User: The target is DUF1642 domain-containing protein, from Bacteroidota.
Target sequence: MVKITDLKVGDVVRVIDEGIERDGIVEELSREDNMACVFNGVQEFWYTPEEIIPVPLTEKELLMLGFERENTEDGVKYMRGPFRVLVHDPGNYTKLDVWYREDRRHFEHPLYVHELQNHYLQMTKVPLEKPLTQ
Starting minibinder: SSRELAEVMRFEQKYPVAMAELIESDPEAKDQLRKLFGSPEAFEEFLEMLRTGKSSGREILRFIKEHVPPEHRAMFIKVLFRLVREYRASQ

The predicted pose of the binder on its target:
């Protein structure tokens, strides 16, 4: 489960609704009520932390977020404008490089999608959201 | 509790109008909910929001927080949750 204090509007999460997992996007937060309002692909509902699952960052999620894939000598690179993610060993997301211009960060652990969204915002000063045309 | 509130809100969103019908069909619950609201006029407005089924979960939650005094909110939520639970048990 995820803490409400770890989320922002626009974050990609999964929700469990009557035993069914759905991908969703955080629309509003209520820290007072310990709930997040999430659009689950059909409509928005309020969910508690026990019902919200962080989404592991993999190729599917990078492509969904509008990254373009490129094979390179050093692994698979995913690009969204000047923002880059390098997966050194294809299919293995336990080691990642993430960079924007001169700011390069190395992770020795998997990231969740919302954590990548946080890094993207910190590094580019623009939120990472699903492209409207994709 | 947050769980109870989330379940009440999702019920209203999944089955529009149903919550209003549950309240109207239980006069004791309706009277209890009315007394927990800050004013009778706001309570009637709340019922109209539920009857139309067109308000978002965010709008409904804001209305409850704006018009149900903080000291009454836990009981207000519990009454609504009881109605939902009884409805589900009858299905």
């Amino acid at each position: 489960m995820v803490k409400i204090t770890d989320l922002k509007v626009g974050d990609v999460v999964r929700v469990i609704d009557e035993g069914i997992e759905r991908d969703g996007i955080v629309e509003e937060l209520s820290r007072e009520d310990n709930m997040a309002c999430v659009f689950n692909g059909v409509q928005e509902f309020w969910y508690t932390p026990e019902e919200i699952i962080p989404v592991p960052l993999t190729e599917k999620e990078l492509l969904m977020l509008g990254f373009e894939r490129e094979n390179t000598e050093d692994g698979v690179k995913y690009m969204r404008g000047p923002f880059r993610v390098l997966v050194h060993d294809p299919g293995n997301y336990t080691k990642l490089d993430v960079w924007y211009r001169e700011d390069r960060r190395h992770f020795e652990h998997p990231l969740y999608v919302h954590e990548l969204q946080n890094h993207y915002l910190q590094m580019t000063k623009v939120p990472l959201e699903k492209p409207l045309t994709q | 509790s947050s769980r109870e509130l989330a379940e009440v809100m999702r019920f209203e969103q999944k089955y529009p109008v149903a919550m209003a019908e549950l309240i109207e069909s239980d006069p004791e619950a309706k009277d209890q909910l009315r007394k927990l609201f800050g004013s009778p006029e706001a309570f009637e407005e709340f019922l109209e929001m539920l009857r139309t089924g067109k308000s978002s979960g965010r709008e409904i939650l804001r209305f409850i927080k704006e018009h149900v005094p903080p000291e009454h909110r836990a009981m207000f939520i519990k009454v609504l949750f009881r109605l939902v639970r009884e409805y589900r048990a009858s299905q």
Every structure and binding outcome discussed here is a computer prediction; nothing has been measured. The first variant makes two edits, Arg10 to Leu in helix 1 and Gly57 to Trp in helix 5. What is the expected binding outcome relative to the starting design?

Advisor: Likely impaired, by a wide margin, so the starting design remains the working design. In it, the binder's Arg10 packs on the target's Phe45 and Tyr47, hydrogen-bonds to the backbone of Trp46 and forms a salt bridge with Glu51. Gly57 hydrogen-bonds to Trp46 through its own backbone. With both edits, the model finds no reliable placement. Leu cannot replace Arg10's charge, but this pair doesn't show which edit does the harm.

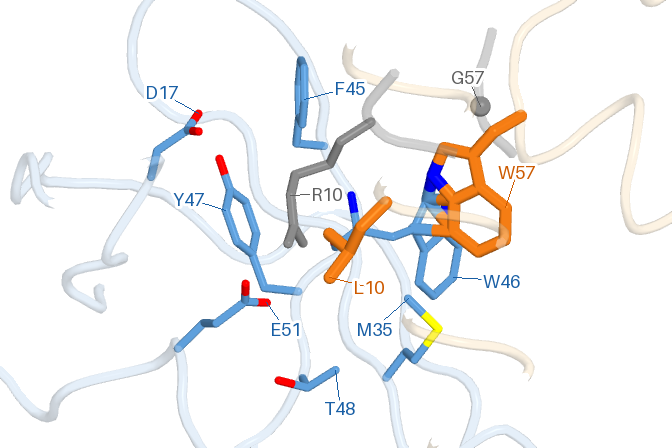
Arg10 to Leu and Gly57 to Trp, with the old side chains gray, the new ones orange and target residues including Phe45, Trp46, Tyr47 and Glu51 blue. The close-ups each come from a single predicted structure, whose polar contacts are dashed; only those that persist from model to model count as bonds in the text.

User: Briefly: Met9 to Lys, also in helix 1, and binding?

Advisor: It is predicted to impair it badly, and the working design stands. Met9 packs on the target's Trp46, and with Lys9 the predicted pose becomes unreliable. A likely reason is that Lys brings a charge to a spot where a nonpolar side chain had been resting against an aromatic one.

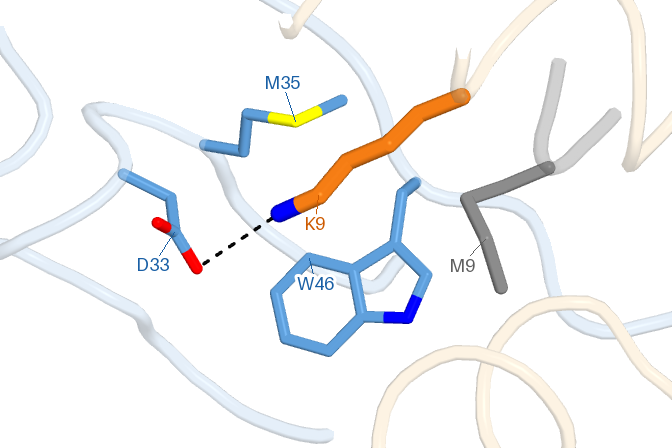
Met9 to Lys, shown with the target's Asp33, Met35 and Trp46.

User: Say we engineer Arg10 to Leu by itself. Gain, loss, or no real change in binding?

Advisor: A large predicted loss; the working design is kept. This isolates position 10: Leu alone is enough to cost the model its confident pose. Leu is nonpolar, so it can offer neither the salt bridge to the target's Glu51 nor the hydrogen bond to Trp46's backbone, which probably matters here.

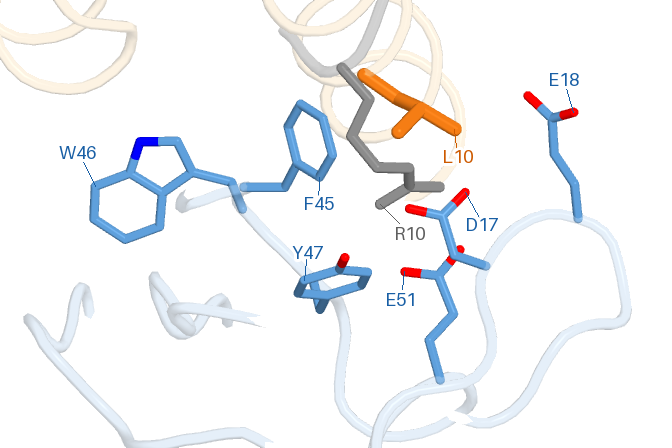
Arg10 to Leu, laid onto the earlier design's pose, with the target's Phe45, Trp46, Tyr47 and Glu51.

User: Next, three edits together: Ser2 to Glu and Gln13 to Asp in helix 1, and Lys35 to Asn in helix 3. How should this variant compare with the working design?

Advisor: Likely impaired, and it is not carried forward. Ser2's hydrogen bond to the backbone of the target's Asp33 gives way to Glu2 bonding to and packing on Asn34. Asp13 still packs on Phe45 but loses Gln13's hydrogen bond to Glu44's backbone. Position 35 has no steady contact either way. Elsewhere, Met9 gains packing on Met35 and Arg88 a salt bridge with Glu18, while Leu5 and Arg58 lose some packing. Adding negative charge near Asp33 and Glu44 may hurt, though the edits aren't separated.

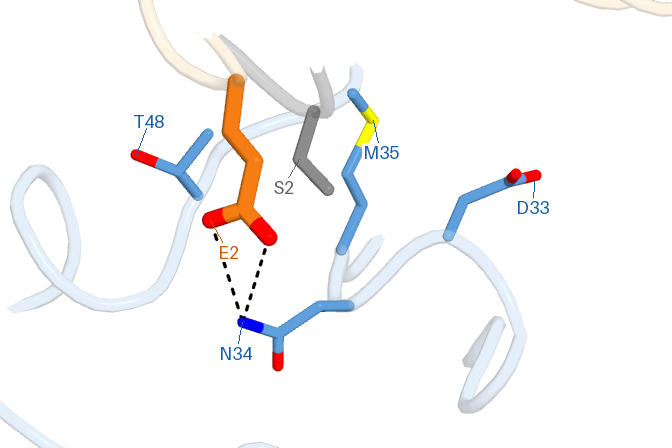
Ser2 to Glu, shown with the target's Asp33, Asn34, Met35 and Thr48.

User: Ser2 to Gly, Gly57 to Gln and Arg58 to Lys, all in one variant: what happens to binding?

Advisor: The prediction is a severe impairment, so the working design is unchanged. Before the edits, Ser2 bonds to Asp33's backbone, Gly57's backbone bonds to Trp46, and Arg58 packs on Glu28, Cys37 and Trp46 with salt bridges to Glu28 and Glu44. Afterwards no contact can be read with confidence. Gly2 has no side chain to make Ser2's bond, but the blame can't be divided among the three.

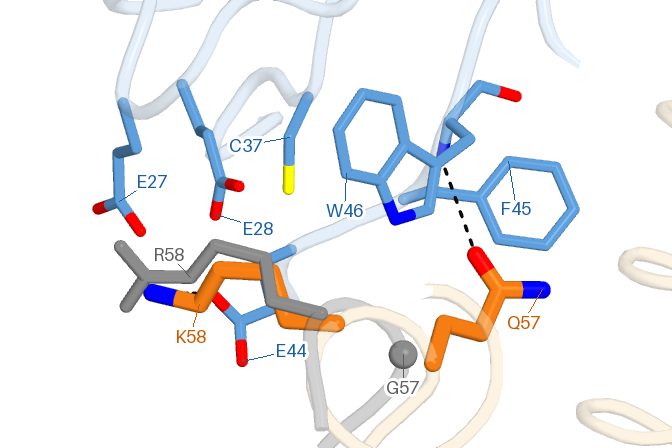
Gly57 to Gln and Arg58 to Lys, shown with the target's Glu28, Cys37, Glu44 and Trp46.

User: Say Arg10 becomes Tyr. Gain, loss, or no real change?

Advisor: Again a large predicted loss, and the working design stays. Tyr is aromatic and could in principle suit Phe45 and Tyr47, yet the model finds no dependable pose. Like Leu, it lacks the positive charge that Arg10 presents to the target's Glu51, which is the simplest explanation for both results.

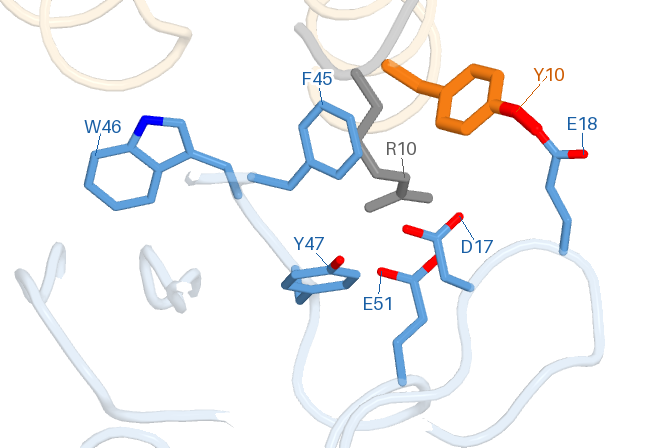
Arg10 to Tyr, shown with the target's Phe45, Trp46, Tyr47 and Glu51.

User: Now Lys65 to His, in helix 5. What is the expected outcome relative to the working design?

Advisor: Likely improved, so His65 joins the working design. Lys65 forms salt bridges with the target's Glu32 and Asp33; His65 has a single hydrogen bond, to Asp33. On contacts alone that looks like a step down, so they don't explain the gain. Perhaps a shorter polar side chain simply fits better here.

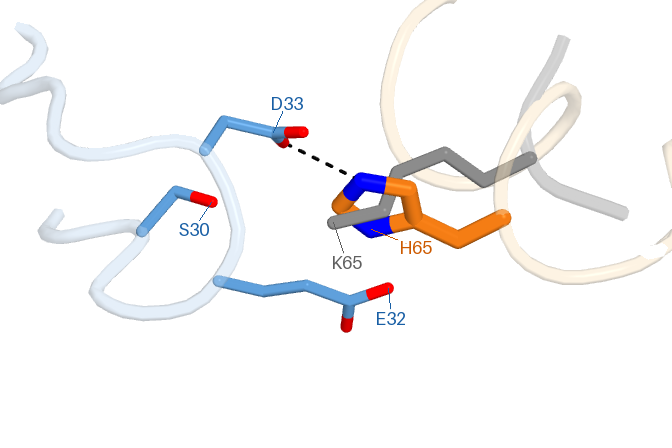
Lys65 to His, shown with the target's Ser30, Glu32 and Asp33.

User: Briefly: Lys14 to Arg in helix 1 with Arg58 to Ile in helix 5, and binding?

Advisor: The pair is predicted to improve it, and both edits are carried forward. Lys14 has a salt bridge with the target's Glu18; Arg14 reaches both Asp17 and Glu18 and packs on Phe45. Ile58 keeps the packing on Glu28 and Cys37 but gives up Arg58's salt bridges to Glu28 and Glu44 and its contact with Trp46. Arg10's packing on Tyr47 returns, and Gln13's backbone gains a hydrogen bond to Gln43. Arg14's broader contacts may help, but the edits aren't tested apart.

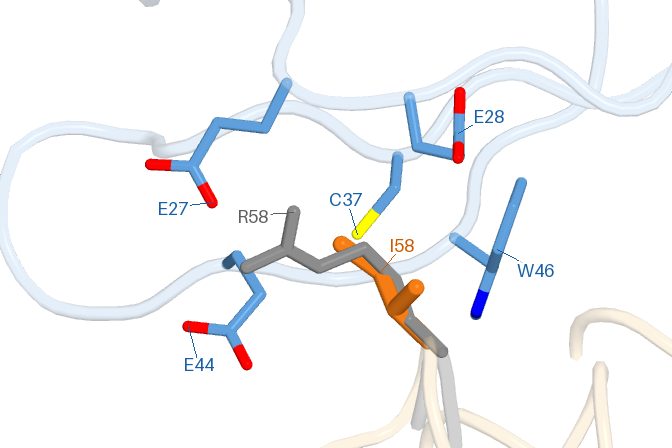
Arg58 to Ile, shown with the target's Glu28, Cys37, Glu44 and Trp46.

User: Say we combine Arg3 to Leu in helix 1, His65 to Arg, and Arg88 to Leu in helix 6. Gain, loss, or no real change?

Advisor: A large predicted loss; the working design stands. Arg3 only grazes the target's Thr48, His65 bonds to Asp33, and Arg88 has no steady contact. The variant has no trustworthy pose, so the contacts can't say which edit is responsible.

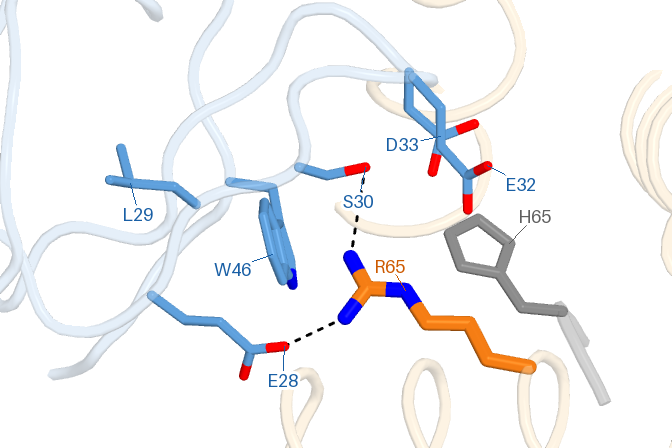
His65 to Arg, shown with the target's Glu28, Glu32, Asp33 and Trp46.

User: Ser56 to Thr, in the loop just before helix 5: how does it compare with the working design?

Advisor: Likely comparable, so it isn't adopted. Ser56 and Thr56 each make only slight contact with the target's Glu44. Thr is a little larger but similarly polar, which fits a neutral result.

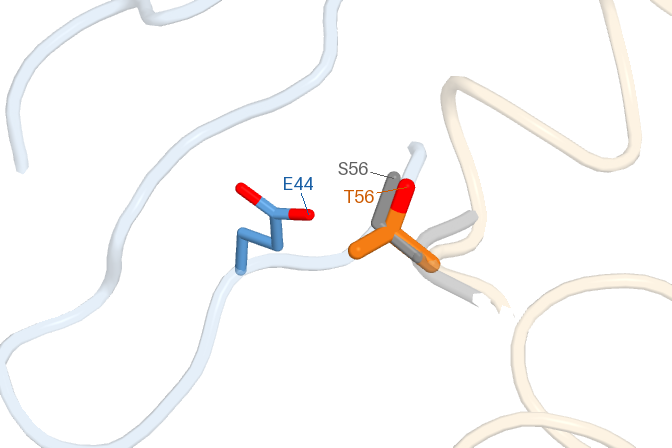
Ser56 to Thr, shown with the target's Glu44.

User: What do Gln13 to Asp, Ile58 to Arg and Leu61 to Met do to binding together?

Advisor: They are predicted to impair it heavily, and none is kept. Gln13 bonds to Gln43 and to Glu44's backbone and packs on Phe45; Ile58 packs on Glu28 and Cys37; Leu61 packs on Trp46. The model places none of the replacements confidently. Asp13 would put a negative charge near the target's Glu44, a plausible problem, but not one this trio isolates.

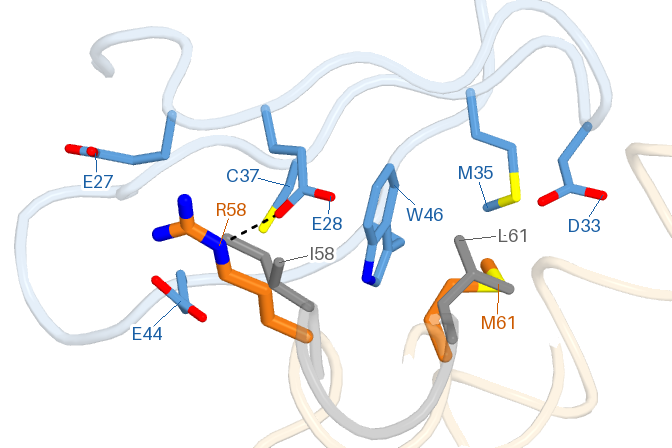
Ile58 to Arg and Leu61 to Met, shown with the target's Glu28, Cys37, Glu44 and Trp46.

User: Say we make Ala6 to Val, Arg14 to Tyr and Gly57 to Gln. Gain, loss, or no real change?

Advisor: A large predicted loss, leaving the working design as it is. Ala6 lightly touches Met35, Trp46 and Thr48, Arg14 pairs with Asp17 and Glu18, and Gly57's backbone bonds to Trp46. No reliable pose remains afterwards. Tyr14 gives up a positive charge facing two acidic target residues, which may contribute, but the three edits can't be separated.

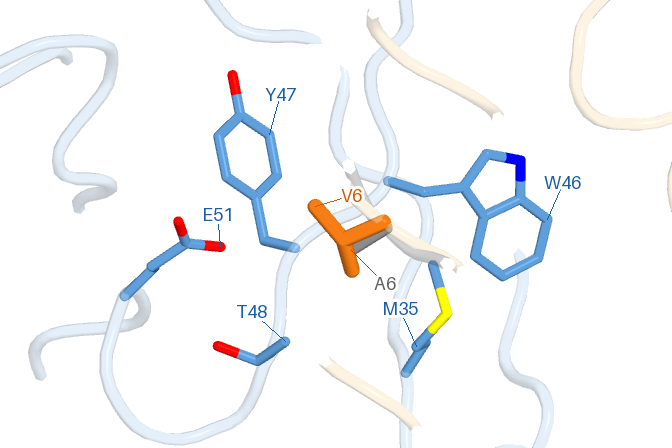
Ala6 to Val, shown with the target's Met35, Trp46, Tyr47 and Thr48.

User: His65 to Arg alone: what is the expected outcome?

Advisor: Likely impaired, so His65 stays. Arg65 packs on the target's Glu32 and forms a salt bridge with Asp33, where His65 has one hydrogen bond to Asp33. The contacts look richer, yet the prediction is worse, and they don't reveal why. As with Lys65, a long charged side chain ranks below His.

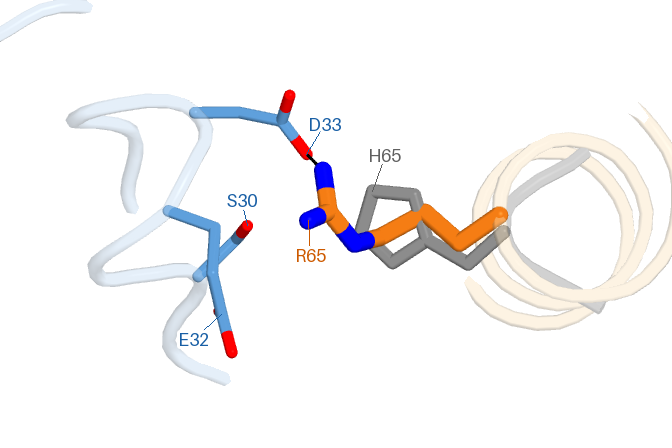
His65 to Arg, shown with the target's Ser30, Glu32 and Asp33.

User: And His65 to Phe, briefly?

Advisor: It is predicted to impair binding strongly; the working design is retained. Phe has a ring but no polar group to replace His65's hydrogen bond to Asp33, a likely reason that the confident pose disappears.

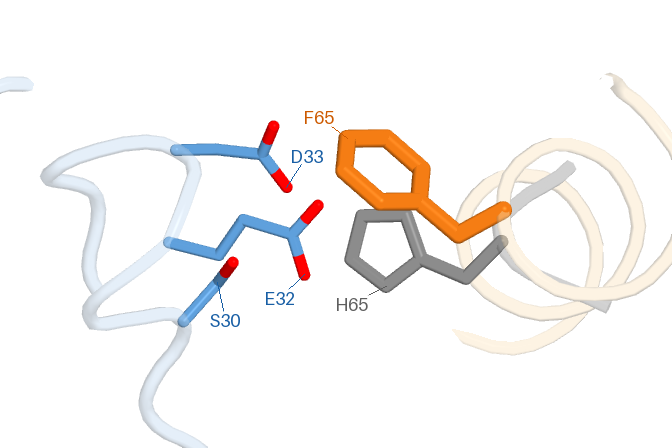
His65 to Phe, laid onto the earlier design's pose, with the target's Ser30, Glu32 and Asp33.

User: Say we try Arg3 to Leu, Leu47 to Met in helix 4, and Ile58 to Arg. Gain, loss, or no real change?

Advisor: No real change is predicted, so the edits are left out. Leu3 packs on Thr48 and Glu51, which Arg3 didn't. Arg58 regains salt bridges with Glu28 and Glu44 and packing on Trp46. Position 47 has no steady contact before or after, and Gln13's backbone bond to Gln43 is lost. The added contacts bring no predicted net benefit, and the reason isn't clear.

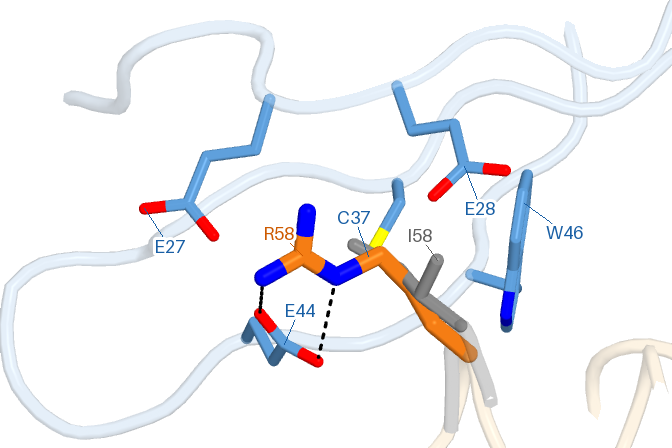
Ile58 to Arg, shown with the target's Glu28, Cys37, Glu44 and Trp46.

User: Next, Arg3 to Leu with Leu36 to Ser in helix 3 and Lys54 to Glu in a loop. How does that compare?

Advisor: Likely improved relative to the working design, and all three edits are carried forward. Leu3 packs on the target's Thr48, which Arg3 only brushes. Positions 36 and 54 have no steady target contact in either version, and Gln13's backbone bond to Gln43 is lost. Leu3's packing may help, but the gain belongs to the trio.

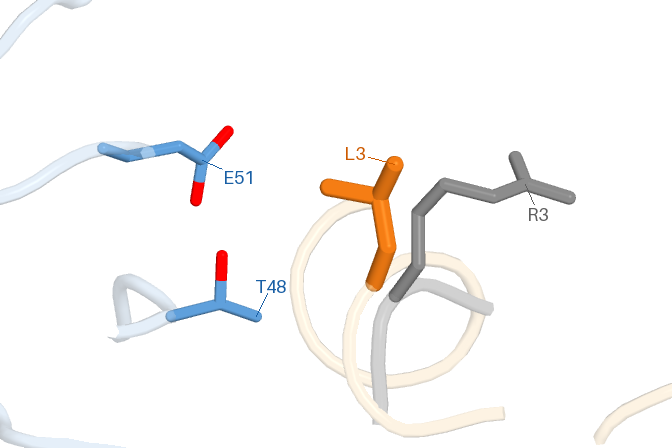
Arg3 to Leu, shown with the target's Thr48 and Glu51.

User: What about Leu5 to Met, Arg10 to His and Leu61 to Met together?

Advisor: They are predicted to impair binding severely, so none is adopted. His10 merely skims Glu18 and Glu51, losing Arg10's salt bridge, its bond to Trp46's backbone and its packing. Met5 keeps Asp33 but loses Met35; Met61 trades Met35 for Asp33 while staying on Trp46. Gln13 shifts from Glu44's backbone to Trp46's, and contacts from Ser2 and Leu3 vanish. His10's shorter reach may be part of it, but the edits come together.

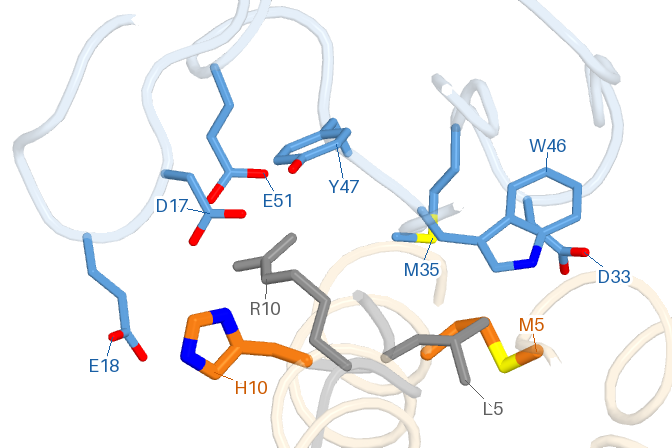
Leu5 to Met and Arg10 to His, shown with the target's Asp33, Met35, Trp46 and Glu51.

User: Which design is best overall?

Advisor: The one with Leu3, Arg14, Ser36, Glu54, Ile58 and His65, predicted to be far better than the start.
Final design: SSLELAEVMRFEQRYPVAMAELIESDPEAKDQLRKSFGSPEAFEEFLEMLRTGESSGIEILRFIHEHVPPEHRAMFIKVLFRLVREYRASQ

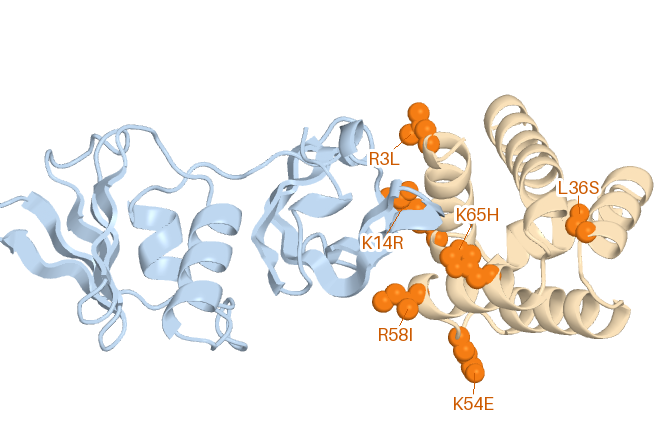
The whole final complex, with the target pale blue, the binder pale orange and the side chains that differ from the start as orange spheres.

User: So what does this target want from a binder?

Advisor: The predictions favor a helix 1 that combines positive charge with nonpolar packing. Arg10 is the clearest requirement: Leu and Tyr each fail alone, and His fails in company. It answers Glu51 while lying along Phe45 and Tyr47. Met9 should stay nonpolar against Trp46, since Lys there is heavily penalized. A positive residue at 14 suits Asp17 and Glu18; Arg is the version carried forward, though its gain is shared with Ile58.

In helix 5, position 65 favors His over Lys, Arg or Phe, so more charge or more bulk isn't automatically better beside Asp33. Position 58 is less settled: Ile and Arg both appear in well-ranked designs.

Other lessons are more tentative, because the edits came in groups. The predictions favor keeping Ser2, Gln13 and Gly57 for their hydrogen bonds, and Leu5 and Leu61 for packing around Met35 and Trp46. Leu3 looks useful beside Thr48. What to avoid is losing the positive charge at 10, placing a charge at 9 and, more cautiously, adding acidic side chains near Asp33 or Glu44. Whether any of these designs really binds remains unknown.